Client: The target is a HicB family antitoxin of a type II toxin-antitoxin system, from the Terrabacteria group.

Its sequence: MSNYRYTIILHPDQEEGGYTVTVPALPGCITQGDTMDEAIAMAKDAIRLHIESLIAEGQPVPQEDEPPQAITIDVAA

The starting minibinder: NVQLRQSNEIENMLDRVPVFFEKSEITEDRMVVLFLINNEPRVLGFKIKPKLIDEWRRKSKEAESVQEILDLMKKVMQ

Here is the predicted structure of the unmutated complex.
């Protein structure tokens, strides 16, 4: 069994609560969850389906050789 | 809603590129749905209304078009 490591980004939903989850290495993989734990569980399910589809199609599975970093900057405008 | 926007985006692509519904998986009330859009995976994940799980399982197998899947998704999404 192969293990894959992906960064996920949780975007808080201010209006409805919970999170939208994106996966930088898998742009077509977008999910949501009411809590952080649910959002992570949903993302794991979605990533697995995405990877299984790539493998079934004989396509390369993207890998994160270097994890992306998130920083906050100020910009005058 | 991000998932509703994604569903609408897929709907708008139906007459432009090949779109296939491949499968879905449900764990408790979490549902993930896999499409192939121009041979690339697109996965949507959302909570399904528990009362509509049996309807999803039956009607998604009977669906004859991706449009029917998209309409059903919008109905069952919490």
């Amino acid at each position: 069994m192969s293990n894959y490591r992906y960064t996920i980004i949780l975007h808080p939903d201010q209006e409805e609560g919970g999170y939208t989850v994106t996966v930088p290495a898998l742009p077509g993989c977008i999910t949501q969850g009411d809590t952080m734990d649910e959002a992570i569980a949903m993302a794991k399910d979605a990533i697995r389906l995405h990877i299984e589809s790539l493998i079934a199609e004989g396509q390369p599975v993207p890998q994160e050789d270097e994890p992306p970093q998130a920083i906050t900057i100020d910009v005058a405008a | 809603n991000v998932q509703l926007r994604q569903s609408n985006e897929i709907e708008n692509m139906l007459d432009r590129v090949p779109v296939f519904f491949e499968k879905s998986e449900i764990t408790e009330d979490r549902m993930v749905v896999l499409f192939l859009i121009n041979n690339e995976p697109r996965v949507l994940g959302f909570k399904i209304k528990p009362k509509l799980i049996d309807e999803w399982r039956r009607k998604s197998k009977e669906a004859e078009s991706v449009q029917e899947i998209l309409d059903l998704m919008k109905k069952v999404m919490q």

Where is the site?

Consultant: It spans a target strand, Cys29 to Gln32, and a helical face, Glu38 to Glu57. The binder's third strand pairs with that strand, its first helix lies alongside, and its sheet covers the helical face. All structures and rankings here come from predictions, not affinity measurements.

Client: Each design mutates the incumbent, the best binder so far. How does Val43Thr, in the third strand, fare?

Consultant: It ranks higher and becomes the incumbent. Threonine keeps valine's backbone hydrogen bonds to target Gly28 and Ile30, exchanges contact with Ala46 for Cys29, and hydrogen-bonds to His50. Adding a hydroxyl without changing shape much plausibly explains the gain.

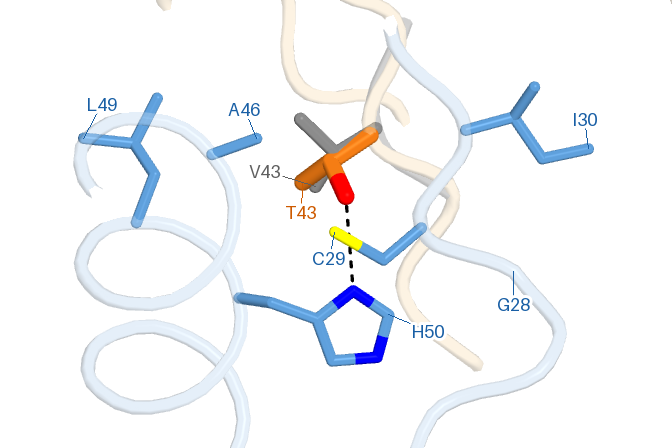
Val43Thr, with the old side chain gray, the new one orange, and target residues including Cys29 and His50 blue. Each close-up shows one of several predicted models, with close polar atoms joined by dashes; the description keeps to bonds found in a majority of the models.

Client: And Lys47Tyr, further along that strand?

Consultant: It ranks about the same, so lysine stays. Salt bridges to target Asp34 and Glu38 become hydrogen bonds, and the ring rests against Gln32, Gly33 and Met42. Added packing may offset the lost charge pairing.

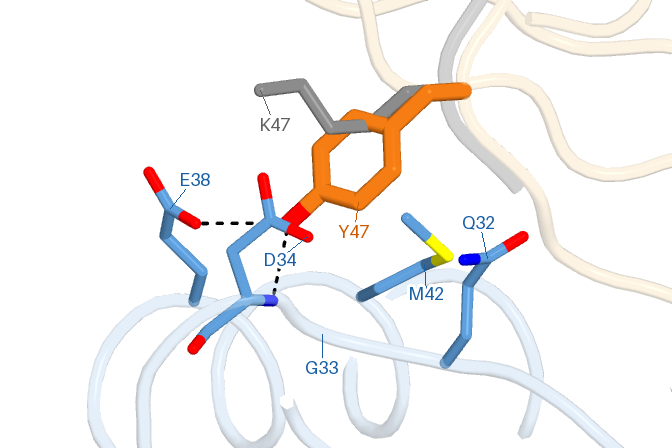
Lys47Tyr beside target Asp34, Glu38 and Met42.

Client: What about Glu25Trp with Val32Gly, in the first and second strands?

Consultant: That design ranks far lower. Tryptophan forfeits the salt bridge to target Arg48, while glycine abandons valine's contacts with Asp45, Ala46 and Leu49. Either loss could be responsible.

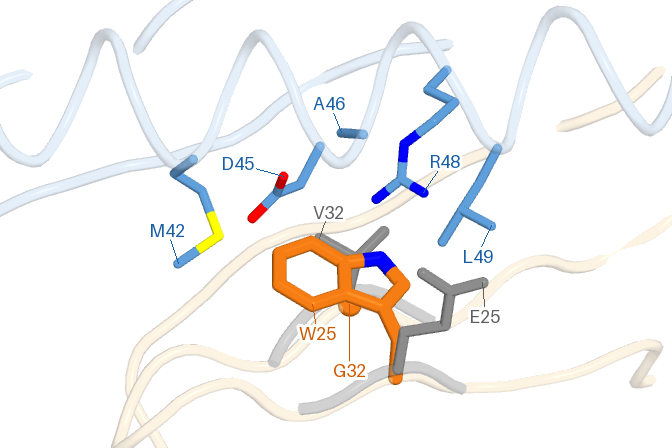
Glu25Trp and Val32Gly with target Asp45, Arg48 and Leu49.

Client: Leu44Val, in the third strand?

Consultant: It is expected to reduce affinity. Both side chains only graze target Ile30, so the contacts don't explain the drop.

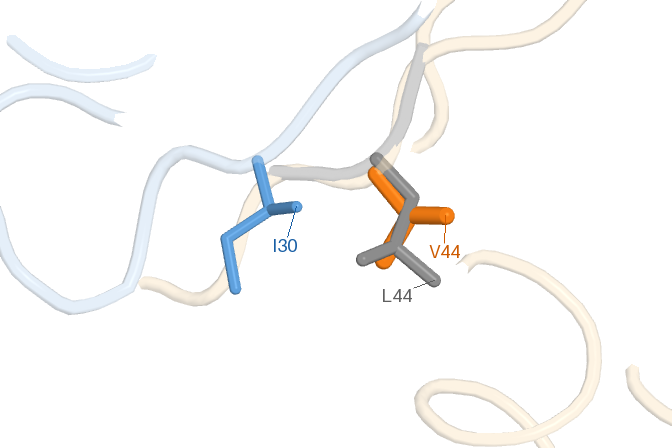
Leu44Val near target Ile30.

Client: How does Val32Phe compare?

Consultant: It comes out level, and valine stays. The ring keeps valine's partners and reaches target Met42, but binder Lys23 and Leu34 lose contact with target Leu49 and Ser53, respectively. The changes may cancel.

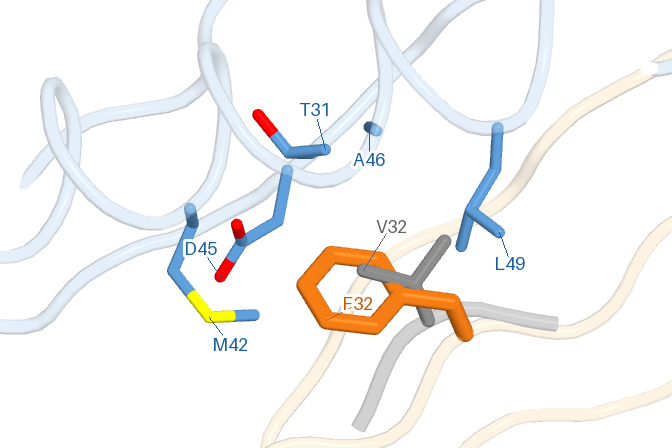
Val32Phe among target Met42, Ala46 and Leu49.

Client: Gln3Tyr in the first helix, with Gly45Met in the third strand?

Consultant: This ranks far lower, and the binder cannot be placed reliably. In the incumbent, Gln3 hydrogen-bonds to target Ile30's backbone, and Gly45 pairs with the backbone of Ile30 and Gln32. Replacing glycine may crowd that pairing, though tyrosine could contribute.

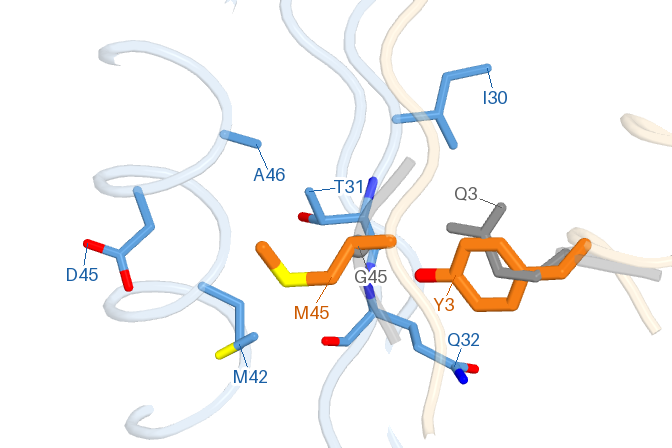
Gln3Tyr and Gly45Met with target Ile30, Thr31 and Gln32.

Client: What of Leu34Lys, in the second strand, with Leu44Ser?

Consultant: Predicted affinity falls sharply. Lysine gains a salt bridge to target Glu57 but gives up leucine's contact with Leu49, and binder Pro41 loses target Ser53 and Leu54. Ser44 hardly meets the target. Lost hydrophobic packing is a plausible cause, but the mutations aren't separated.

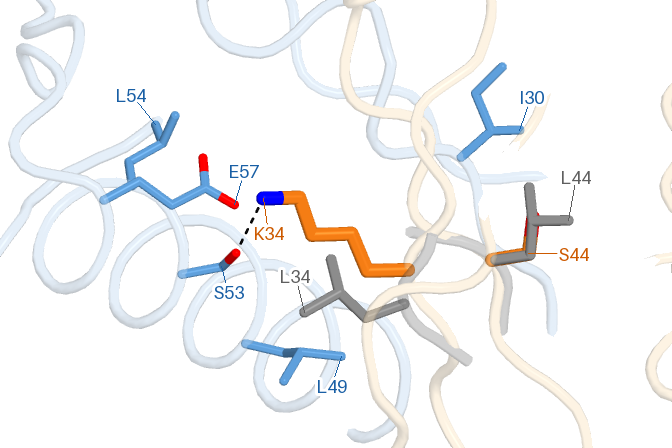
Leu34Lys and Leu44Ser with target Ile30, Leu49 and Glu57.

Client: Val32Ile together with Gly45His?

Consultant: The pair ranks far lower, with no trustworthy arrangement to inspect. Isoleucine only modestly enlarges the valine facing the target helix, so I suspect histidine's bulk where glycine lets the strands meet.

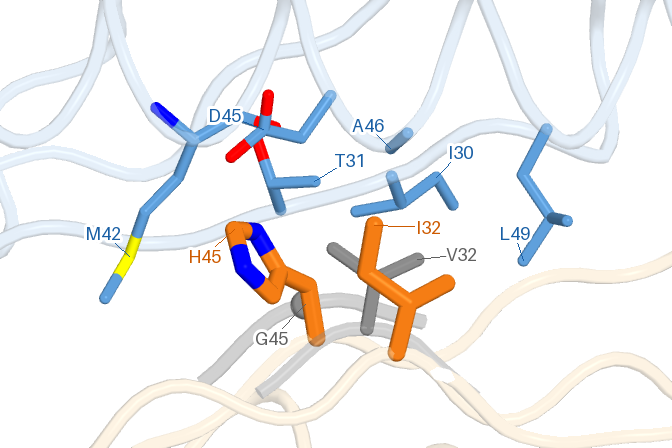
Val32Ile and Gly45His near target Ile30, Thr31 and Ala46.

Client: Arg42Lys with Thr43Val, both in the third strand?

Consultant: The ranking is essentially unchanged, and the incumbent stays. Lysine touches target Gly28 as arginine does. Valine loses the hydrogen bond to target His50, while binder Lys23 regains a salt bridge to target Glu52. Threonine's advantage may therefore depend on its neighbours.

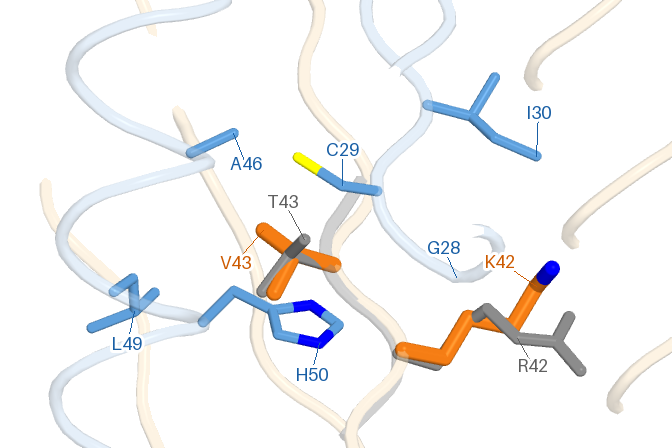
Arg42Lys and Thr43Val beside target Gly28 and His50.

Client: Leu36Pro, in the second strand?

Consultant: It ranks far lower. Leucine only brushes target Ser53 and Glu57, and proline makes no lasting contact. Lacking a backbone amide hydrogen, proline probably distorts the sheet; binder Gln3 also loses its hydrogen bond to target Ile30.

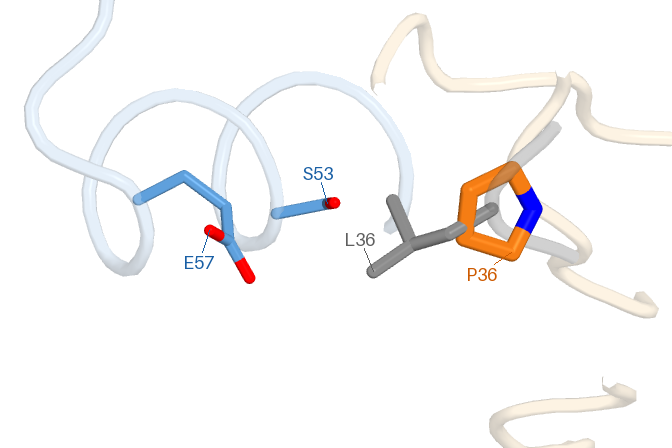
Leu36Pro near target Ser53 and Glu57.

Client: Gln3His, with Arg30Lys in the second strand?

Consultant: They leave the ranking about level and aren't kept. Histidine still touches target Gln32 but loses the Ile30 hydrogen bond. Lysine retains target Met42 and trades the Asp45 salt bridge for contact with Glu38. Those polar links appear replaceable.

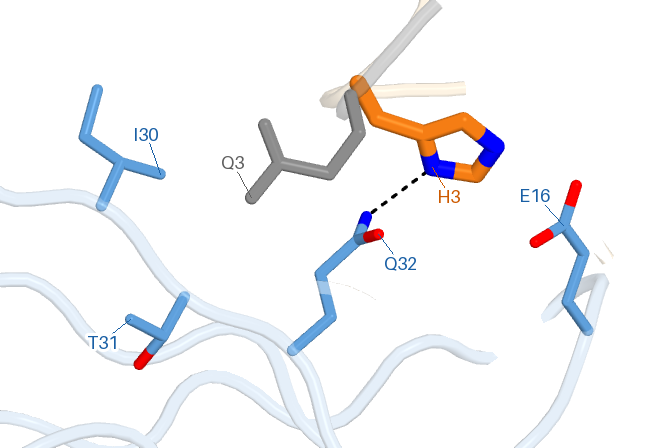
Gln3His beside target Ile30 and Gln32.

Client: How about Val32Trp and Leu34Phe?

Consultant: They rank far lower, leaving the binder's placement uncertain. The original side chains share target Leu49, and two aromatic rings may overfill that space, although phenylalanine alone fits at binder position 32.

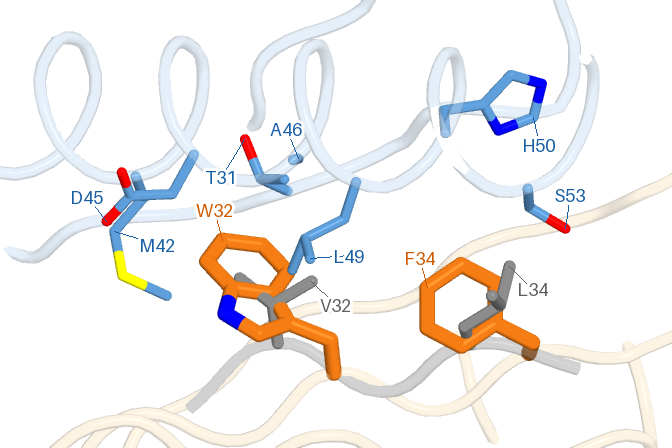
Val32Trp and Leu34Phe with target Ala46, Leu49 and Ser53.

Client: Pro41Glu and Gly45Gln, both in the third strand?

Consultant: A large reduction in affinity is expected, and no dependable complex emerges. Glutamate would bring charge to where proline meets target His50, Ser53 and Leu54, while glutamine could obstruct strand pairing. Either might matter.

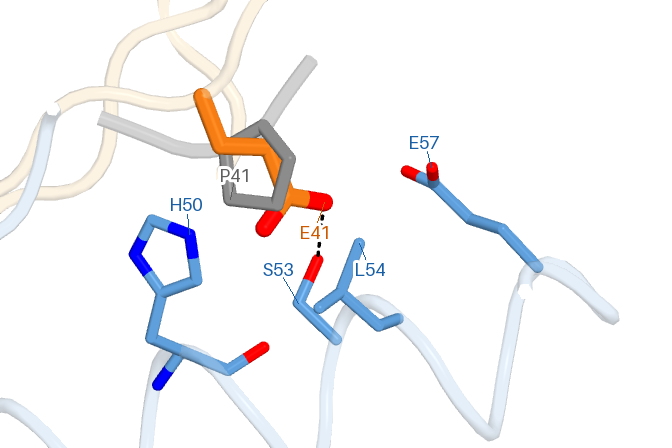
Pro41Glu with target His50, Leu54 and Glu57.

Client: Val2Asn, in the first helix, with Gly45Thr?

Consultant: That ranks far lower. Asparagine touches target Gln32 in place of Thr20. Threonine sits against target Thr31, binder positions 43 and 45 both lose backbone bonds to target Ile30, and the His50 hydrogen bond disappears. This suggests that a side chain at 45 pries the strands apart, though its effect isn't isolated.

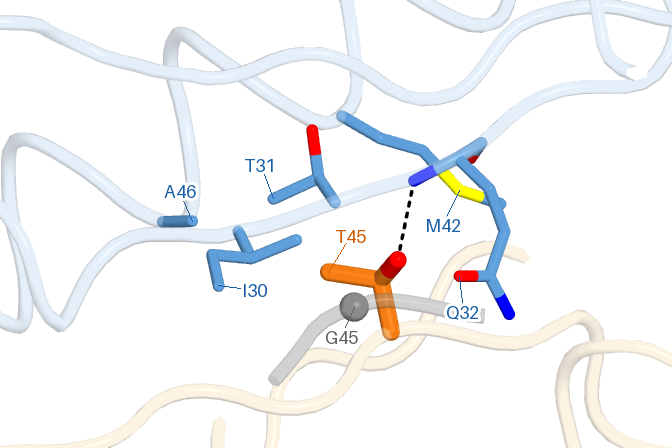
Gly45Thr beside target Ile30, Thr31 and Gln32.

Client: Met31Leu in the second strand, with Asn39Gly in the following loop?

Consultant: This design ranks higher, and both mutations enter the incumbent. Position 31 still skims target Met42, and 39 keeps its backbone hydrogen bond to target Gln59. Elsewhere, binder Lys23 regains target Glu52, and binder Thr43 touches target Ala46. Glycine may ease the turn, but the local contacts offer no explanation.

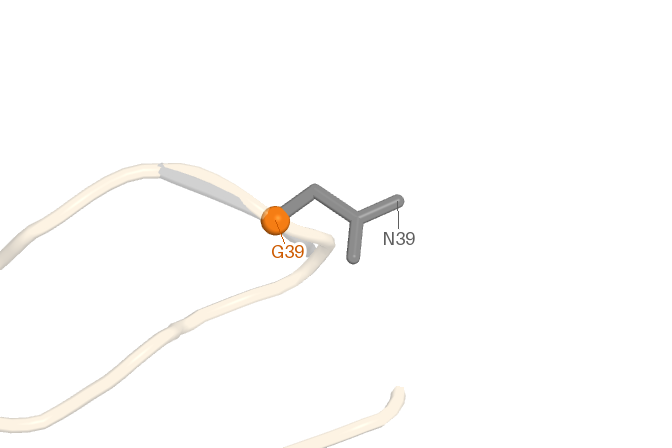
Asn39Gly, with no target residue close enough to draw.

Client: Lys23Thr and Thr27Phe, in the first strand?

Consultant: They rank far below the new incumbent. Threonine keeps lysine's contact with target Leu49 but loses the Glu52 salt bridge. Phenylalanine lies against target Asp45 and Arg48, where Thr27 scarcely reaches. Lost charge pairing or a greasy ring among charges could be the cost.

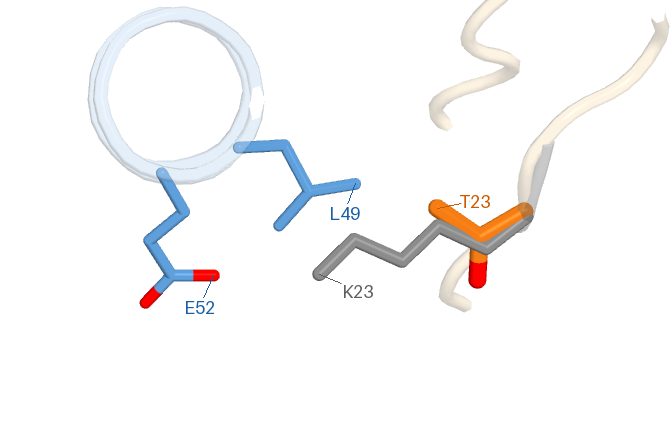
Lys23Thr with target Leu49 and Glu52.

Client: Gln3Ile with Pro41Ile?

Consultant: These are expected to enhance affinity, and both join the incumbent. Ile3 replaces a hydrogen bond with packing against target Ile30 and keeps Gln32; binder Val2 now reaches both. Ile41 retains proline's partners, target His50, Ser53 and Leu54. Better hydrophobic coverage may help, as may isoleucine's preference for strands, but neither mutation earns sole credit.

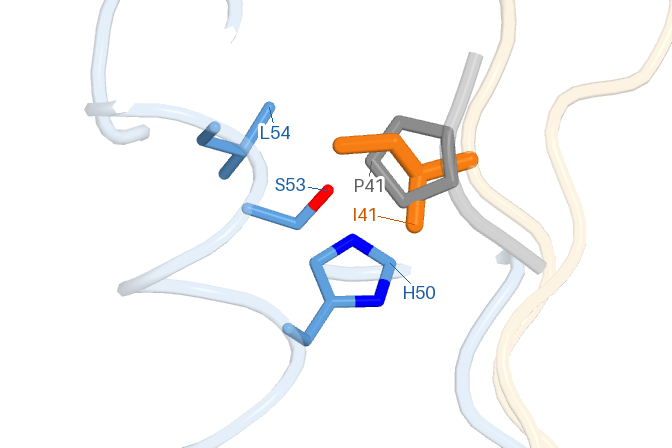
Pro41Ile against target His50, Ser53 and Leu54.

Client: Thr27Glu with Val32Ile?

Consultant: There is no appreciable change in rank, so neither is kept. Position 27 remains at the fringe of target Asp45, and isoleucine adds target Met42 to valine's contacts without evident benefit.

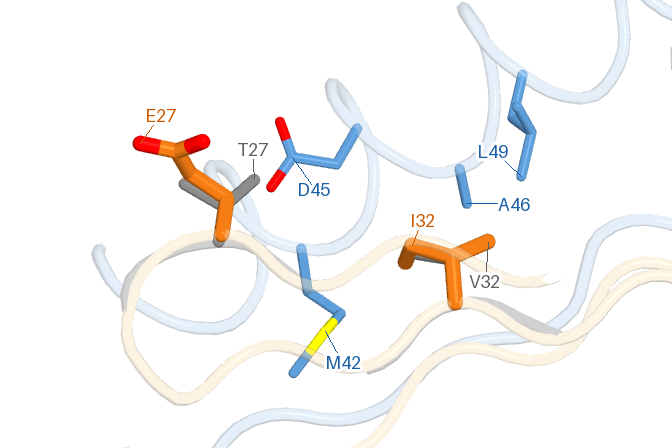
Thr27Glu and Val32Ile near target Met42, Asp45 and Leu49.

Client: Which design is best overall?

Consultant: The one carrying Gln3Ile, Met31Leu, Asn39Gly, Pro41Ile and Val43Thr. It ranks far higher than the start, with a confidently predicted interface.

Its sequence: NVILRQSNEIENMLDRVPVFFEKSEITEDRLVVLFLINGEIRTLGFKIKPKLIDEWRRKSKEAESVQEILDLMKKVMQ

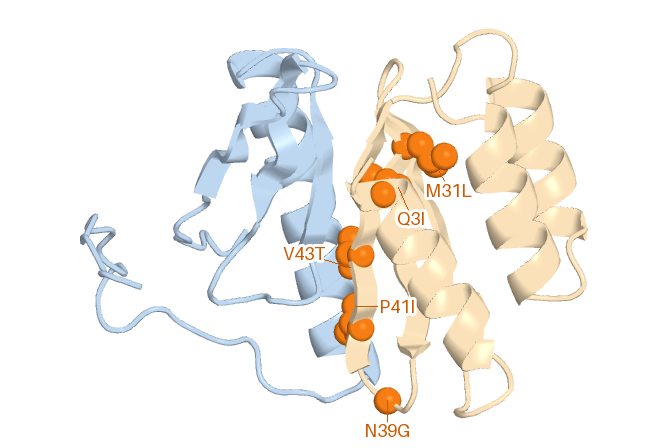
The final complex, with the target pale blue, the binder pale orange, and side chains differing from the start as orange spheres.

Client: What does this target want from a binder?

Consultant: The predictions favor a strand paired with target Gly28, Ile30 and Gln32 through binder positions 43 and 45: threonine at 43 to reach target His50, and glycine at 45 to leave room. They favor moderate hydrophobic side chains around it, with Val2 and Ile3 over the target strand and Val32, Leu34 and Ile41 along its helix. Position 32 also accepts isoleucine or phenylalanine. At the rim, binder Lys23, Glu25, Arg30 and Lys47 complement target charges, though the latter two tolerate substitution.

The predictions disfavor proline at binder position 36 and shorter side chains at 44. Judging only from paired mutations, they also argue against any side chain at 45, glycine at 32, aromatics at both 32 and 34, charge at 34, and giving up the salt bridges at 23 and 25.